Reshaping a minibinder for a DUF427 protein

The target is a DUF427 domain-containing protein: MFQEIINPDNSEHKASISSLDKTVTVASDGIELARSDNAIIVSEQSSRGAYPPVIYIPLDDVSSRLTPVEDKTTYCPLKGDASYFTFNGREVAWSYDRPLEGSQILKNYTAFYADRATITEG

The starting design is a 69-residue minibinder: MLSEEEIRAILLDPGGPPGEDLDNPNLTARENLAAMGFPVENYSEEDLDRIWDAFKRWQAEIREERRRQ

Folding the sequences together gives this model.
């Protein structure tokens, strides 16, 4: 699958989205936090250049051991509203639970901080 | 000193991935903005403080506006 999403207020701010045809496993402190065959890669860029690609995982494939952070929401003018999750008292993930109209493909897709969890492909 | 218009332009083109750790109270405005990928070396501490405060205020306003929709 391949799709492009574009910031409606800045056409230079956009991302390409593609399927990752590998099993992705996420773990922290020896505990599996996610496992998916349906991950996607989001490659975002702006007028300032391309950002490192980020792996997103369907929320249905994410462990219920994560705890939602109450009252924390950030807004991205490309992707929409993100909410955050902790594991063992530390924020480890975010998810777009209310994406912009043009970015609905991201709804309930979850990404993990690479320096706070081990993300393995394949 | 940045104008309000210049600050608004910066907020609409964030220059980096959405700040994964933007609300770290142990970091200065320069450190938080650098984590977002802003070219912080071109700005004074005063301007960075103003940008950071504007970013947080804008986030709060957008969050409220979108919650009502």
């Amino acid at each position: 699958m391949f799709q492009e999403i574009i910031n409606p207020d800045n056409s230079e701010h956009k991302a390409s989205i593609s399927s990752l045809d590998k099993t992705v496993t996420v773990a922290s402190d020896g505990i599996e936090l996610a496992r998916s065959d349906n991950a996607i890669i989001v490659s975002e860029q702006s007028s300032r250049g391309a950002y490192p690609p980020v792996i997103y995982i369907p929320l249905d494939d994410v462990s219920s051991r994560l705890t939602p952070v109450e009252d924390k929401t950030t807004y991205c003018p490309l992707k929409g509203d993100a909410s955050y999750f902790t594991f063992n008292g530390r924020e480890v993930a975010w998810s777009y639970d209310r994406p912009l109209e043009g970015s609905q493909i991201l709804k309930n897709y979850t990404a993990f901080y690479a320096d706070r969890a081990t993300i393995t492909e394949g | 000193m940045l104008s309000e218009e210049e600050i608004r332009a910066i907020l609409l083109d964030p220059g980096g991935p959405p700040g994964e750790d933007l609300d770290n109270p142990n970091l200065t405005a320069r450190e938080n903005l650098a984590a977002m990928g802003f070219p912080v070396e071109n700005y004074s501490e005063e301007d960075l403080d103003r940008i950071w405060d504007a970013f947080k205020r804008w986030q709060a306003e957008i969050r409220e506006e979108r919650r009502r929709q």

The site combines target strands and loops. From the binder's third helix, Trp58, Gln59, Ile62 and Arg66 gather around target Tyr75. Binder Asp13, in the first helix, hydrogen-bonds to target Ser47. In the binder's loops, Glu20 rests against target Tyr113, while Phe38 and Pro39 meet target Arg48.

Every structure and binding verdict here is computed, with none measured. Each candidate makes swaps in the current lead, the best binder so far, and those swaps carry forward only if it outperforms that lead.

What do Glu20 to Leu and Asp23 to Ile do to the interaction with the target? Prediction: they loosen it.

Both swaps replace acidic loop residues with greasy ones. Binder Glu20 lies against target Tyr113, while Asp23 has no steady partner. The candidate finds no reliable placement on the target, so neither swap can be singled out.

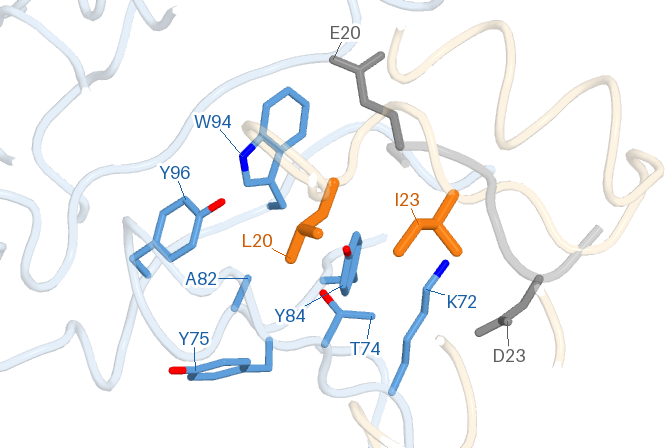
Glu20 to Leu and Asp23 to Ile near target Thr74, Tyr84 and Trp94, with old side chains gray, new ones orange and target residues blue. Each close-up shows one of several predicted models, with close polar atoms joined by dashes; the description keeps to bonds found in a majority of the models.

How would binding shift with Gly16 to Phe and Asp21 to Lys? Prediction: it would likely weaken.

In the binder's loop, Gly16 only grazes target Tyr51 and Asp21 makes no lasting contact. With a ring added and a charge reversed, the binding arrangement becomes uncertain. The loop may need glycine's small size or flexibility.

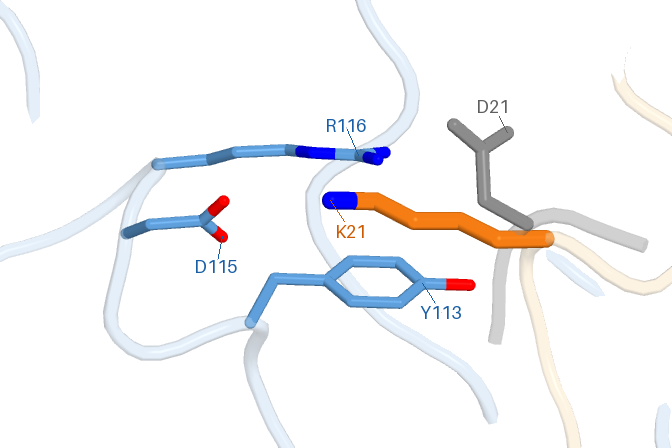
Asp21 to Lys, overlaid on the earlier pose, near target Tyr113, Asp115 and Arg116.

Do Glu20 to Ile, Asp21 to Gln and Arg66 to Glu reduce affinity? Prediction: yes, affinity seems to decrease.

Binder Arg66 forms a salt bridge with target Asp81 but also sits near the positive target Arg98. Glutamate could suit that arginine while repelling the aspartate. No convincing complex emerges, and the accompanying loop swaps may share the blame.

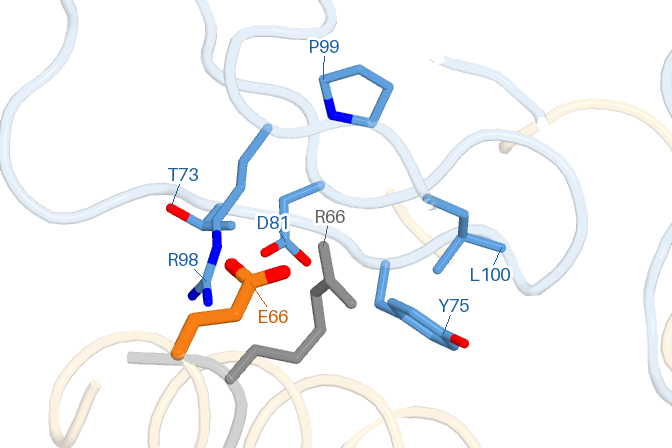
Arg66 to Glu, overlaid on the earlier pose, near target Tyr75, Asp81 and Arg98.

True or false: Asp13 to Asn, Ile62 to Arg and Arg63 to Lys would favor binding. Prediction: false; they would disfavor it.

Binder Asp13, the partner of target Ser47, loses its charge, while a charged side chain replaces Ile62 against target Tyr75. Binder Arg63 only skims target Thr73. The candidate cannot be placed confidently, leaving the cause open.

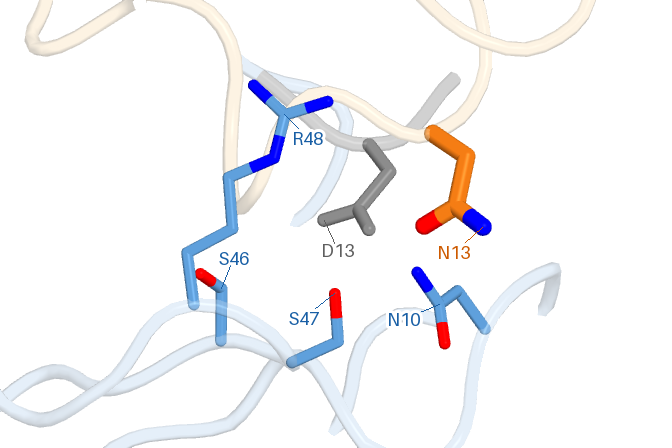
Asp13 to Asn, overlaid on the earlier pose, near target Asn10, Ser47 and Arg48.

Do Gly19 to Leu, Phe38 to Ala and Gln59 to Leu damage binding? Prediction: they do; binding suffers.

Alanine lacks the ring that binder Phe38 lays against target Arg48, and leucine cannot reproduce the hydrogen bond from binder Gln59 to the backbone of target Tyr75. Binder Gly19 hardly reaches target Tyr84. Either chemical loss could matter, but there is no dependable structure to check.

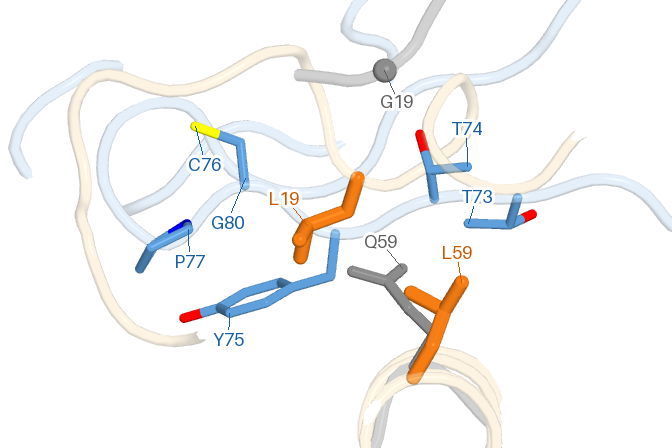
Gln59 to Leu and Gly19 to Leu, overlaid on the earlier pose, near target Thr74, Tyr75 and Pro77.

What does Arg66 to Val do to the interaction? Prediction: it loosens it.

Short, neutral valine cannot keep the salt bridge to target Asp81, has less reach toward target Tyr75, and is a poorer helix former. The binder no longer settles into a clear position. Together with the glutamate result, this suggests that arginine is useful despite the nearby target Arg98.

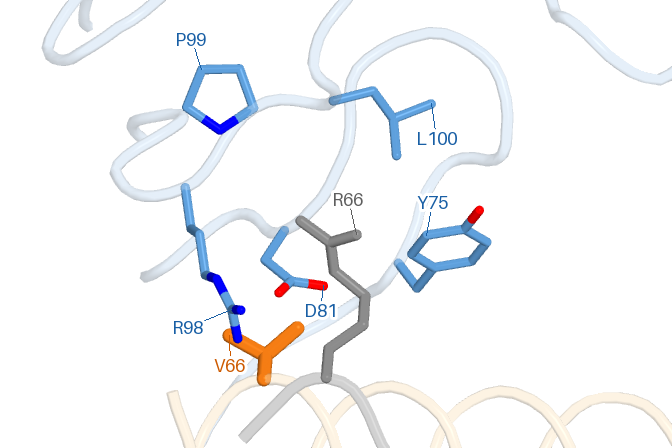
Arg66 to Val, overlaid on the earlier pose, near target Tyr75, Asp81 and Arg98.

How would binding shift with Leu12 to Thr and Glu20 to Phe? Prediction: it would probably strengthen.

In the first helix, binder Leu12 merely brushes target Asn7 and Asn10. Threonine hydrogen-bonds to the latter, and its backbone to the former. Binder Phe20 lies against target Thr74, where glutamate met target Tyr113. Binder Asp13 gains a hydrogen bond to target Asn10, as does the binder's Gly16 backbone to target Glu44, though binder Arg66 slips off target Tyr75.

A polar residue seems to suit the asparagine loop, but the swaps share the credit. This becomes the current lead.

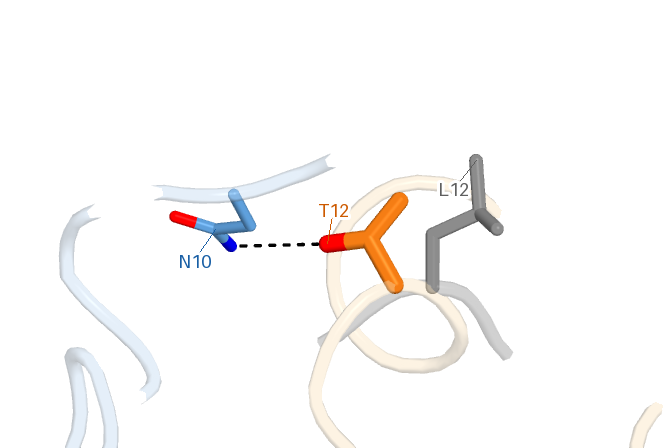
Leu12 to Thr beside target Asn10.

Does Gly16 to Ile reduce affinity? Prediction: yes, affinity seems to drop.

The binder's Gly16 backbone now bonds to target Glu44, and with isoleucine there is no trustworthy fit. A branched side chain may crowd this spot or forbid a bend that glycine allows, which would also fit the earlier phenylalanine result.

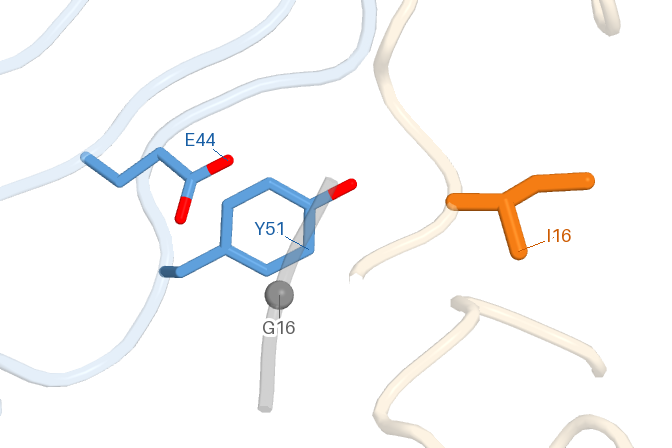
Gly16 to Ile, overlaid on the earlier pose, near target Glu44 and Tyr51.

True or false: relative to the current lead, Asp13 to Ser, Pro18 to Trp and Gly19 to Tyr would favor binding. Prediction: false; they would strongly disfavor it.

Binder Asp13 has become a hub, with hydrogen bonds to target Asn10 and Ser47 and a salt bridge to target Arg48. Binder Pro18 nestles against target Tyr84 and Trp94, with Gly19 at the interface's edge. Removing the charge and enlarging the loop residues may disrupt both patches, though the resulting complex is too uncertain to inspect.

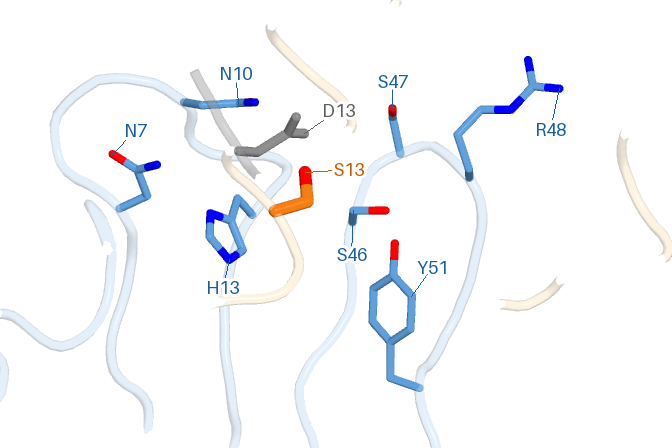
Asp13 to Ser among target Asn10, His13, Ser47 and Arg48.

Does Pro14 to Met damage binding? Prediction: it doesn't; binding improves greatly.

Binder Pro14, at the start of the loop, touches target Pro77 and makes a backbone hydrogen bond to target Tyr51. Methionine only brushes these and neighboring residues, while the binder's Gly15 backbone takes over the bond to the tyrosine. The contacts hardly explain so large a gain; perhaps releasing proline's constraint lets the loop sit better. Met14 joins the current lead.

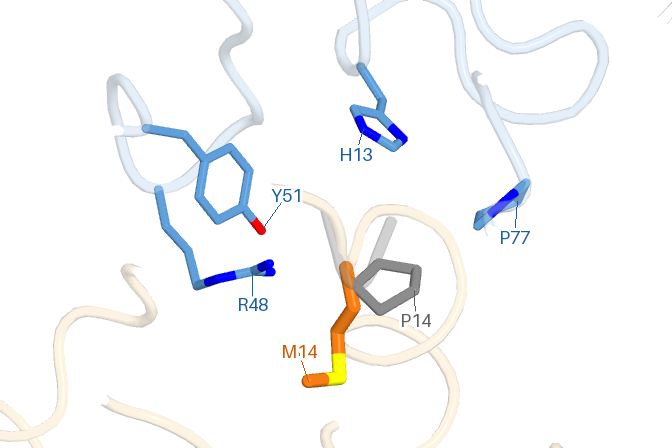
Pro14 to Met among target His13, Arg48, Tyr51 and Pro77.

What do Thr12 to Gln, Pro17 to Glu and Leu22 to Pro do to the interaction? Prediction: they loosen it considerably.

Binder Gln12 keeps the backbone bond to target Asn7 but loses threonine's bond to target Asn10, and binder Asp13 lets go of the target's Ser47 backbone. Binder Glu17 still meets target Trp94, while Pro22 gives up a faint touch on target Thr74. Removing one proline and adding another may reshape the loop unfavorably.

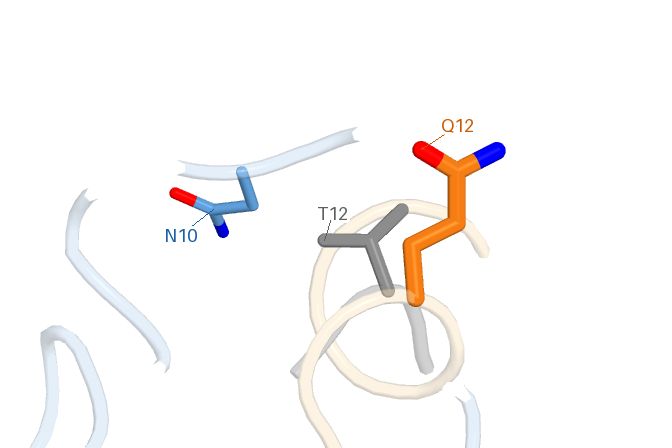
Thr12 to Gln beside target Asn10.

How would binding shift with Leu11 to Ala and Thr12 to Gln? Prediction: it would probably strengthen.

Binder Ala11 loses leucine's slight contact with target Pro77, which Gln12 now grazes instead of bonding to the target's asparagines. Binder Asp13 trades target Ser46 and Ser47 for hydrogen bonds to target Asn7 and His13. This reshuffle offers no obvious reason for the gain, but the result hints that the previous candidate's trouble lies in its loop swaps. Both new swaps are kept.

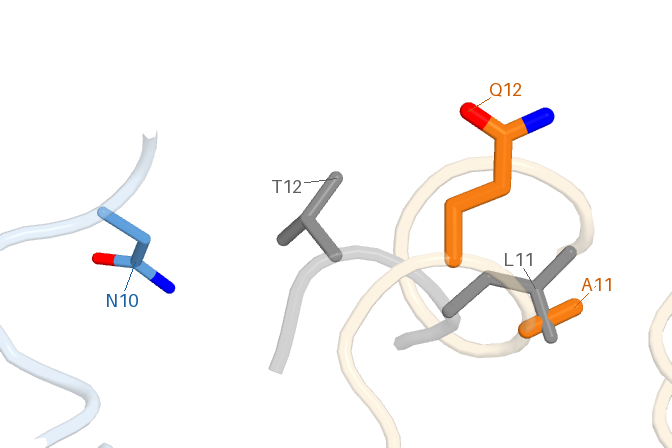
Thr12 to Gln and Leu11 to Ala, shown with target Asn10.

Do Pro18 to Ala and Arg63 to Lys reduce affinity? Prediction: yes, affinity seems to fall sharply.

Binder Ala18 still touches target Trp94 but loses proline's snug fit against target Tyr84, and its backbone bond moves there from target Tyr113. Binder Lys63 bonds to the target's Asp71 backbone. Elsewhere, the binder's backbone gains a bond to target Lys79 and loses those to target Arg48 and Arg116. Proline's rigid ring against an aromatic surface is plausibly the greater loss, though it is not tested alone.

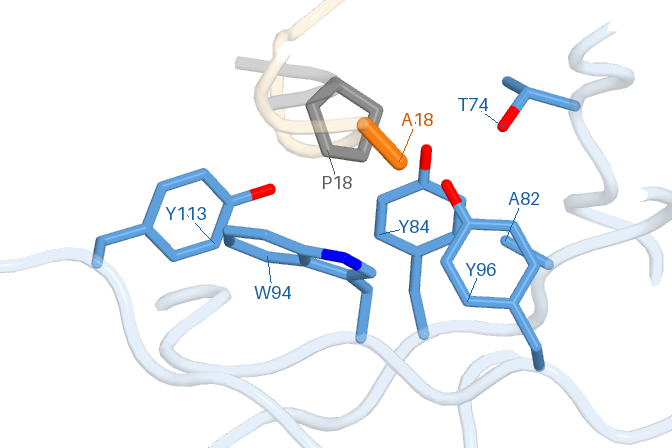
Pro18 to Ala among target Tyr84, Trp94 and Tyr113.

True or false: Leu22 to Glu would favor binding. Prediction: false; binding would be about the same.

Binder Leu22 scarcely reaches target Thr74, and glutamate has no steady partner, so this loop side chain probably contributes little. Binder Arg63 picks up a hydrogen bond to the target's Thr73 backbone without evident benefit. The swap is not kept.

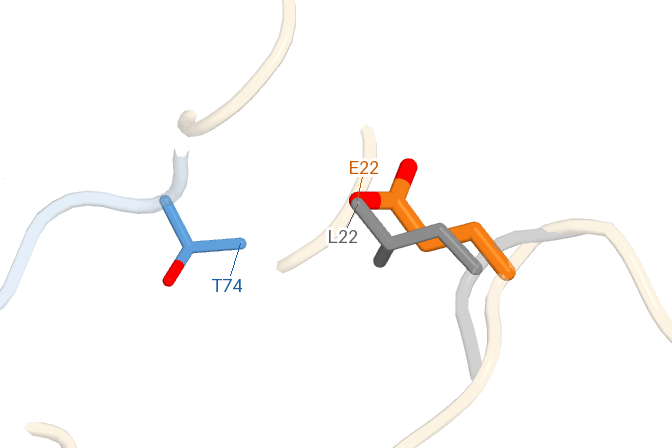
Leu22 to Glu near target Thr74.

Do Gly16 to Met and Arg66 to His damage binding? Prediction: they do; binding suffers badly.

Methionine adds bulk where the binder's backbone meets target Glu44, and histidine, shorter and mostly neutral, is a poor substitute in the salt bridge to target Asp81. No credible arrangement results, in keeping with earlier single swaps at each position.

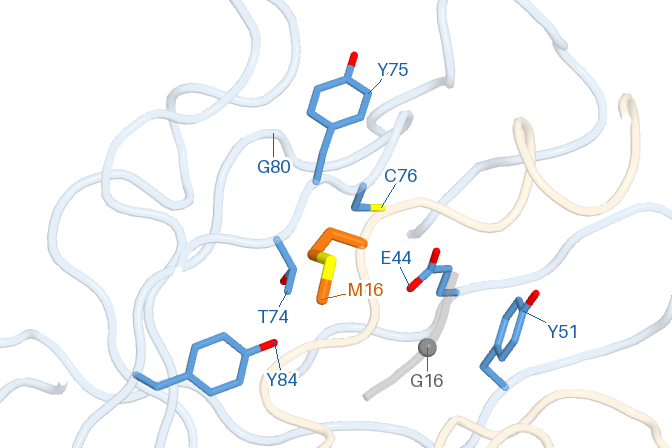
Gly16 to Met, overlaid on the earlier pose, near target Glu44, Tyr51 and Tyr75.

What does Gln59 to Met do to the interaction? Prediction: it loosens it greatly.

Binder Gln59 lies against target Tyr75 and hydrogen-bonds to its backbone. Methionine is similar in size but lacks the amide, and the binder loses its defined position. That points to the hydrogen bond as the important feature, consistent with the earlier leucine candidate.

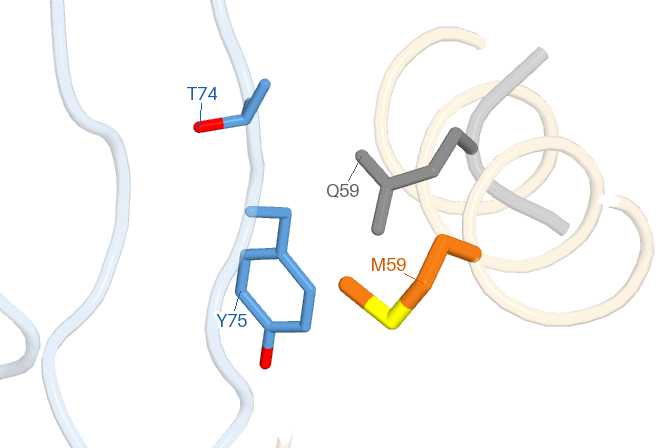
Gln59 to Met beside target Thr74 and Tyr75.

How would binding shift with Ile62 to Phe? Prediction: it would likely weaken a great deal.

Binder Ile62 sits against target Tyr75, and phenylalanine also reaches target Thr73, Thr74 and Asp81. Meanwhile, binder Asp13 loses its hydrogen bond to target His13. Touching more does not mean fitting better: the ring may crowd these polar residues and nudge the helix out of place.

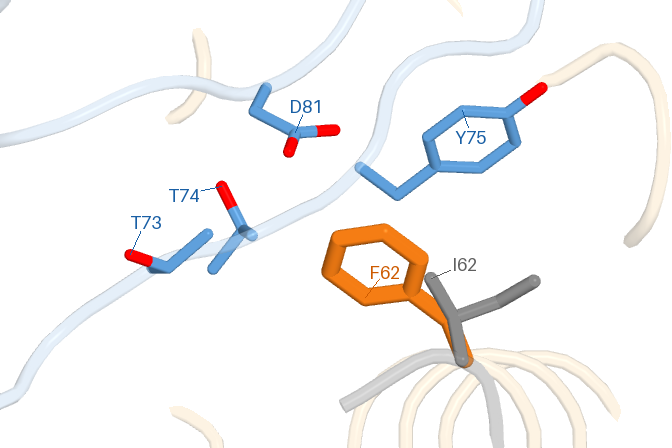
Ile62 to Phe among target Thr73, Thr74, Tyr75 and Asp81.

Do Ala11 to Leu, Leu27 to Lys and Gly37 to Ala reduce affinity? Prediction: no, affinity seems to increase.

In a binder loop, the new methyl group of Ala37 settles against target Tyr51 and Pro52, which glycine only skimmed. The restored Leu11 brushes target Pro77, and binder position 27 makes no steady contact either way. Binder Gln12 gains hydrogen bonds to target Asn7 and Asn10 as binder Asp13 sheds some contacts with that loop. Filling a small nonpolar gap may help, but no swap is isolated. All three carry forward.

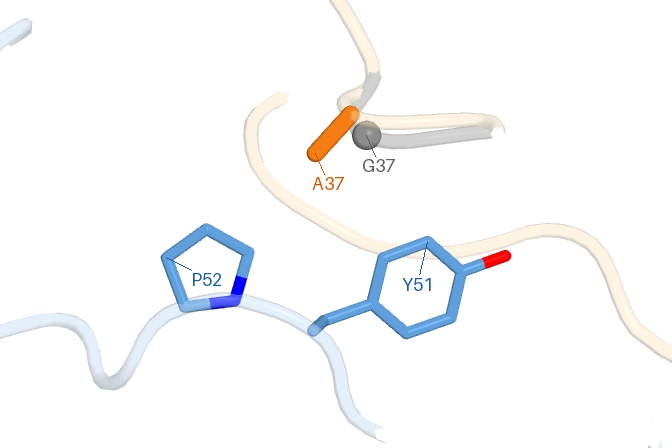
Gly37 to Ala beside target Tyr51 and Pro52.

True or false: Lys27 to Leu and Arg63 to Gln would favor binding. Prediction: false; binding would be essentially unaffected.

Binder position 27 remains without a partner. At binder position 63, arginine's hydrogen bond to the target's Asp71 backbone gives way to glutamine's bond to the target's Thr73 backbone, apparently an even trade. The current lead stands.

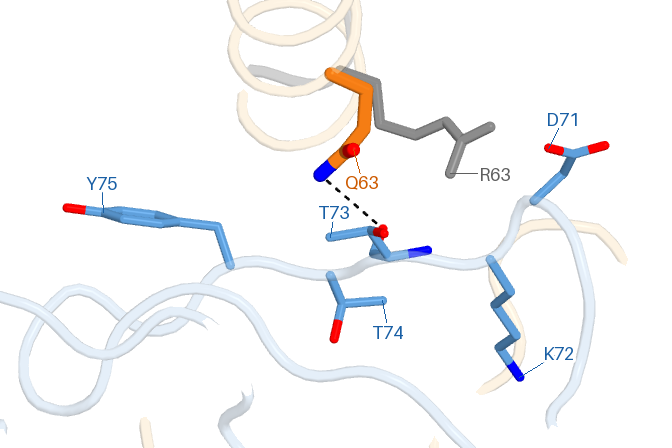
Arg63 to Gln near target Asp71, Lys72 and Thr73.

The best design overall differs from the start by Leu12 to Gln, Pro14 to Met, Glu20 to Phe, Leu27 to Lys and Gly37 to Ala. It is predicted to bind far better, with a confidently modelled interface.

Its sequence is: MLSEEEIRAILQDMGGPPGFDLDNPNKTARENLAAMAFPVENYSEEDLDRIWDAFKRWQAEIREERRRQ

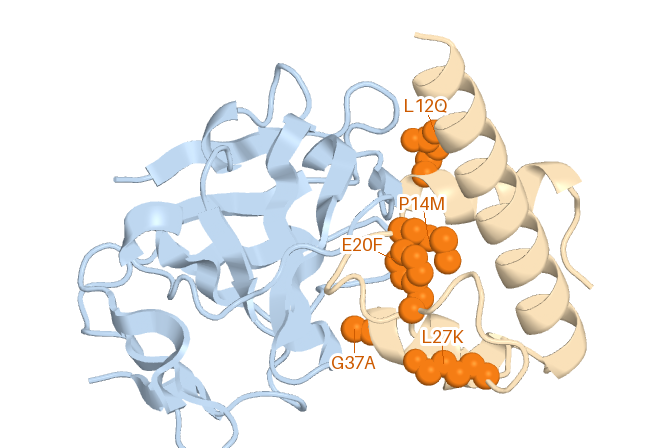
The whole final complex, with the target pale blue, the binder pale orange and side chains that differ from the start as orange spheres.

Around target Tyr75, the predictions favor keeping the binder's third helix much as it starts: aromatic Trp58 (never varied), an amide at 59 to bond with the target backbone, compact Ile62, and Arg66 to pair with target Asp81. Against the target's polar loops, they favor a hydrogen-bonding residue at binder position 12 and acidic Asp13 for target Asn10, Ser47 and Arg48, although neither position is changed alone.

In the binder's loops, the clearest predicted gain comes from methionine in place of proline at 14. The favored design keeps Gly15 and Gly16, whose backbones bond to target Tyr51 and Glu44, followed by Pro17 and Pro18 on the aromatic patch of target Trp94 and Tyr84. It also sets Phe20 against target Thr74 and a small nonpolar Ala37 against target Tyr51 and Pro52. Binder positions 22, 27 and 63 appear more forgiving. The predictions argue against bulk at 16, an aromatic ring at 62, a nonpolar side chain at 59, losing the positive charge at 66 and, less certainly, replacing the binder's Asp13, Pro17 or Pro18.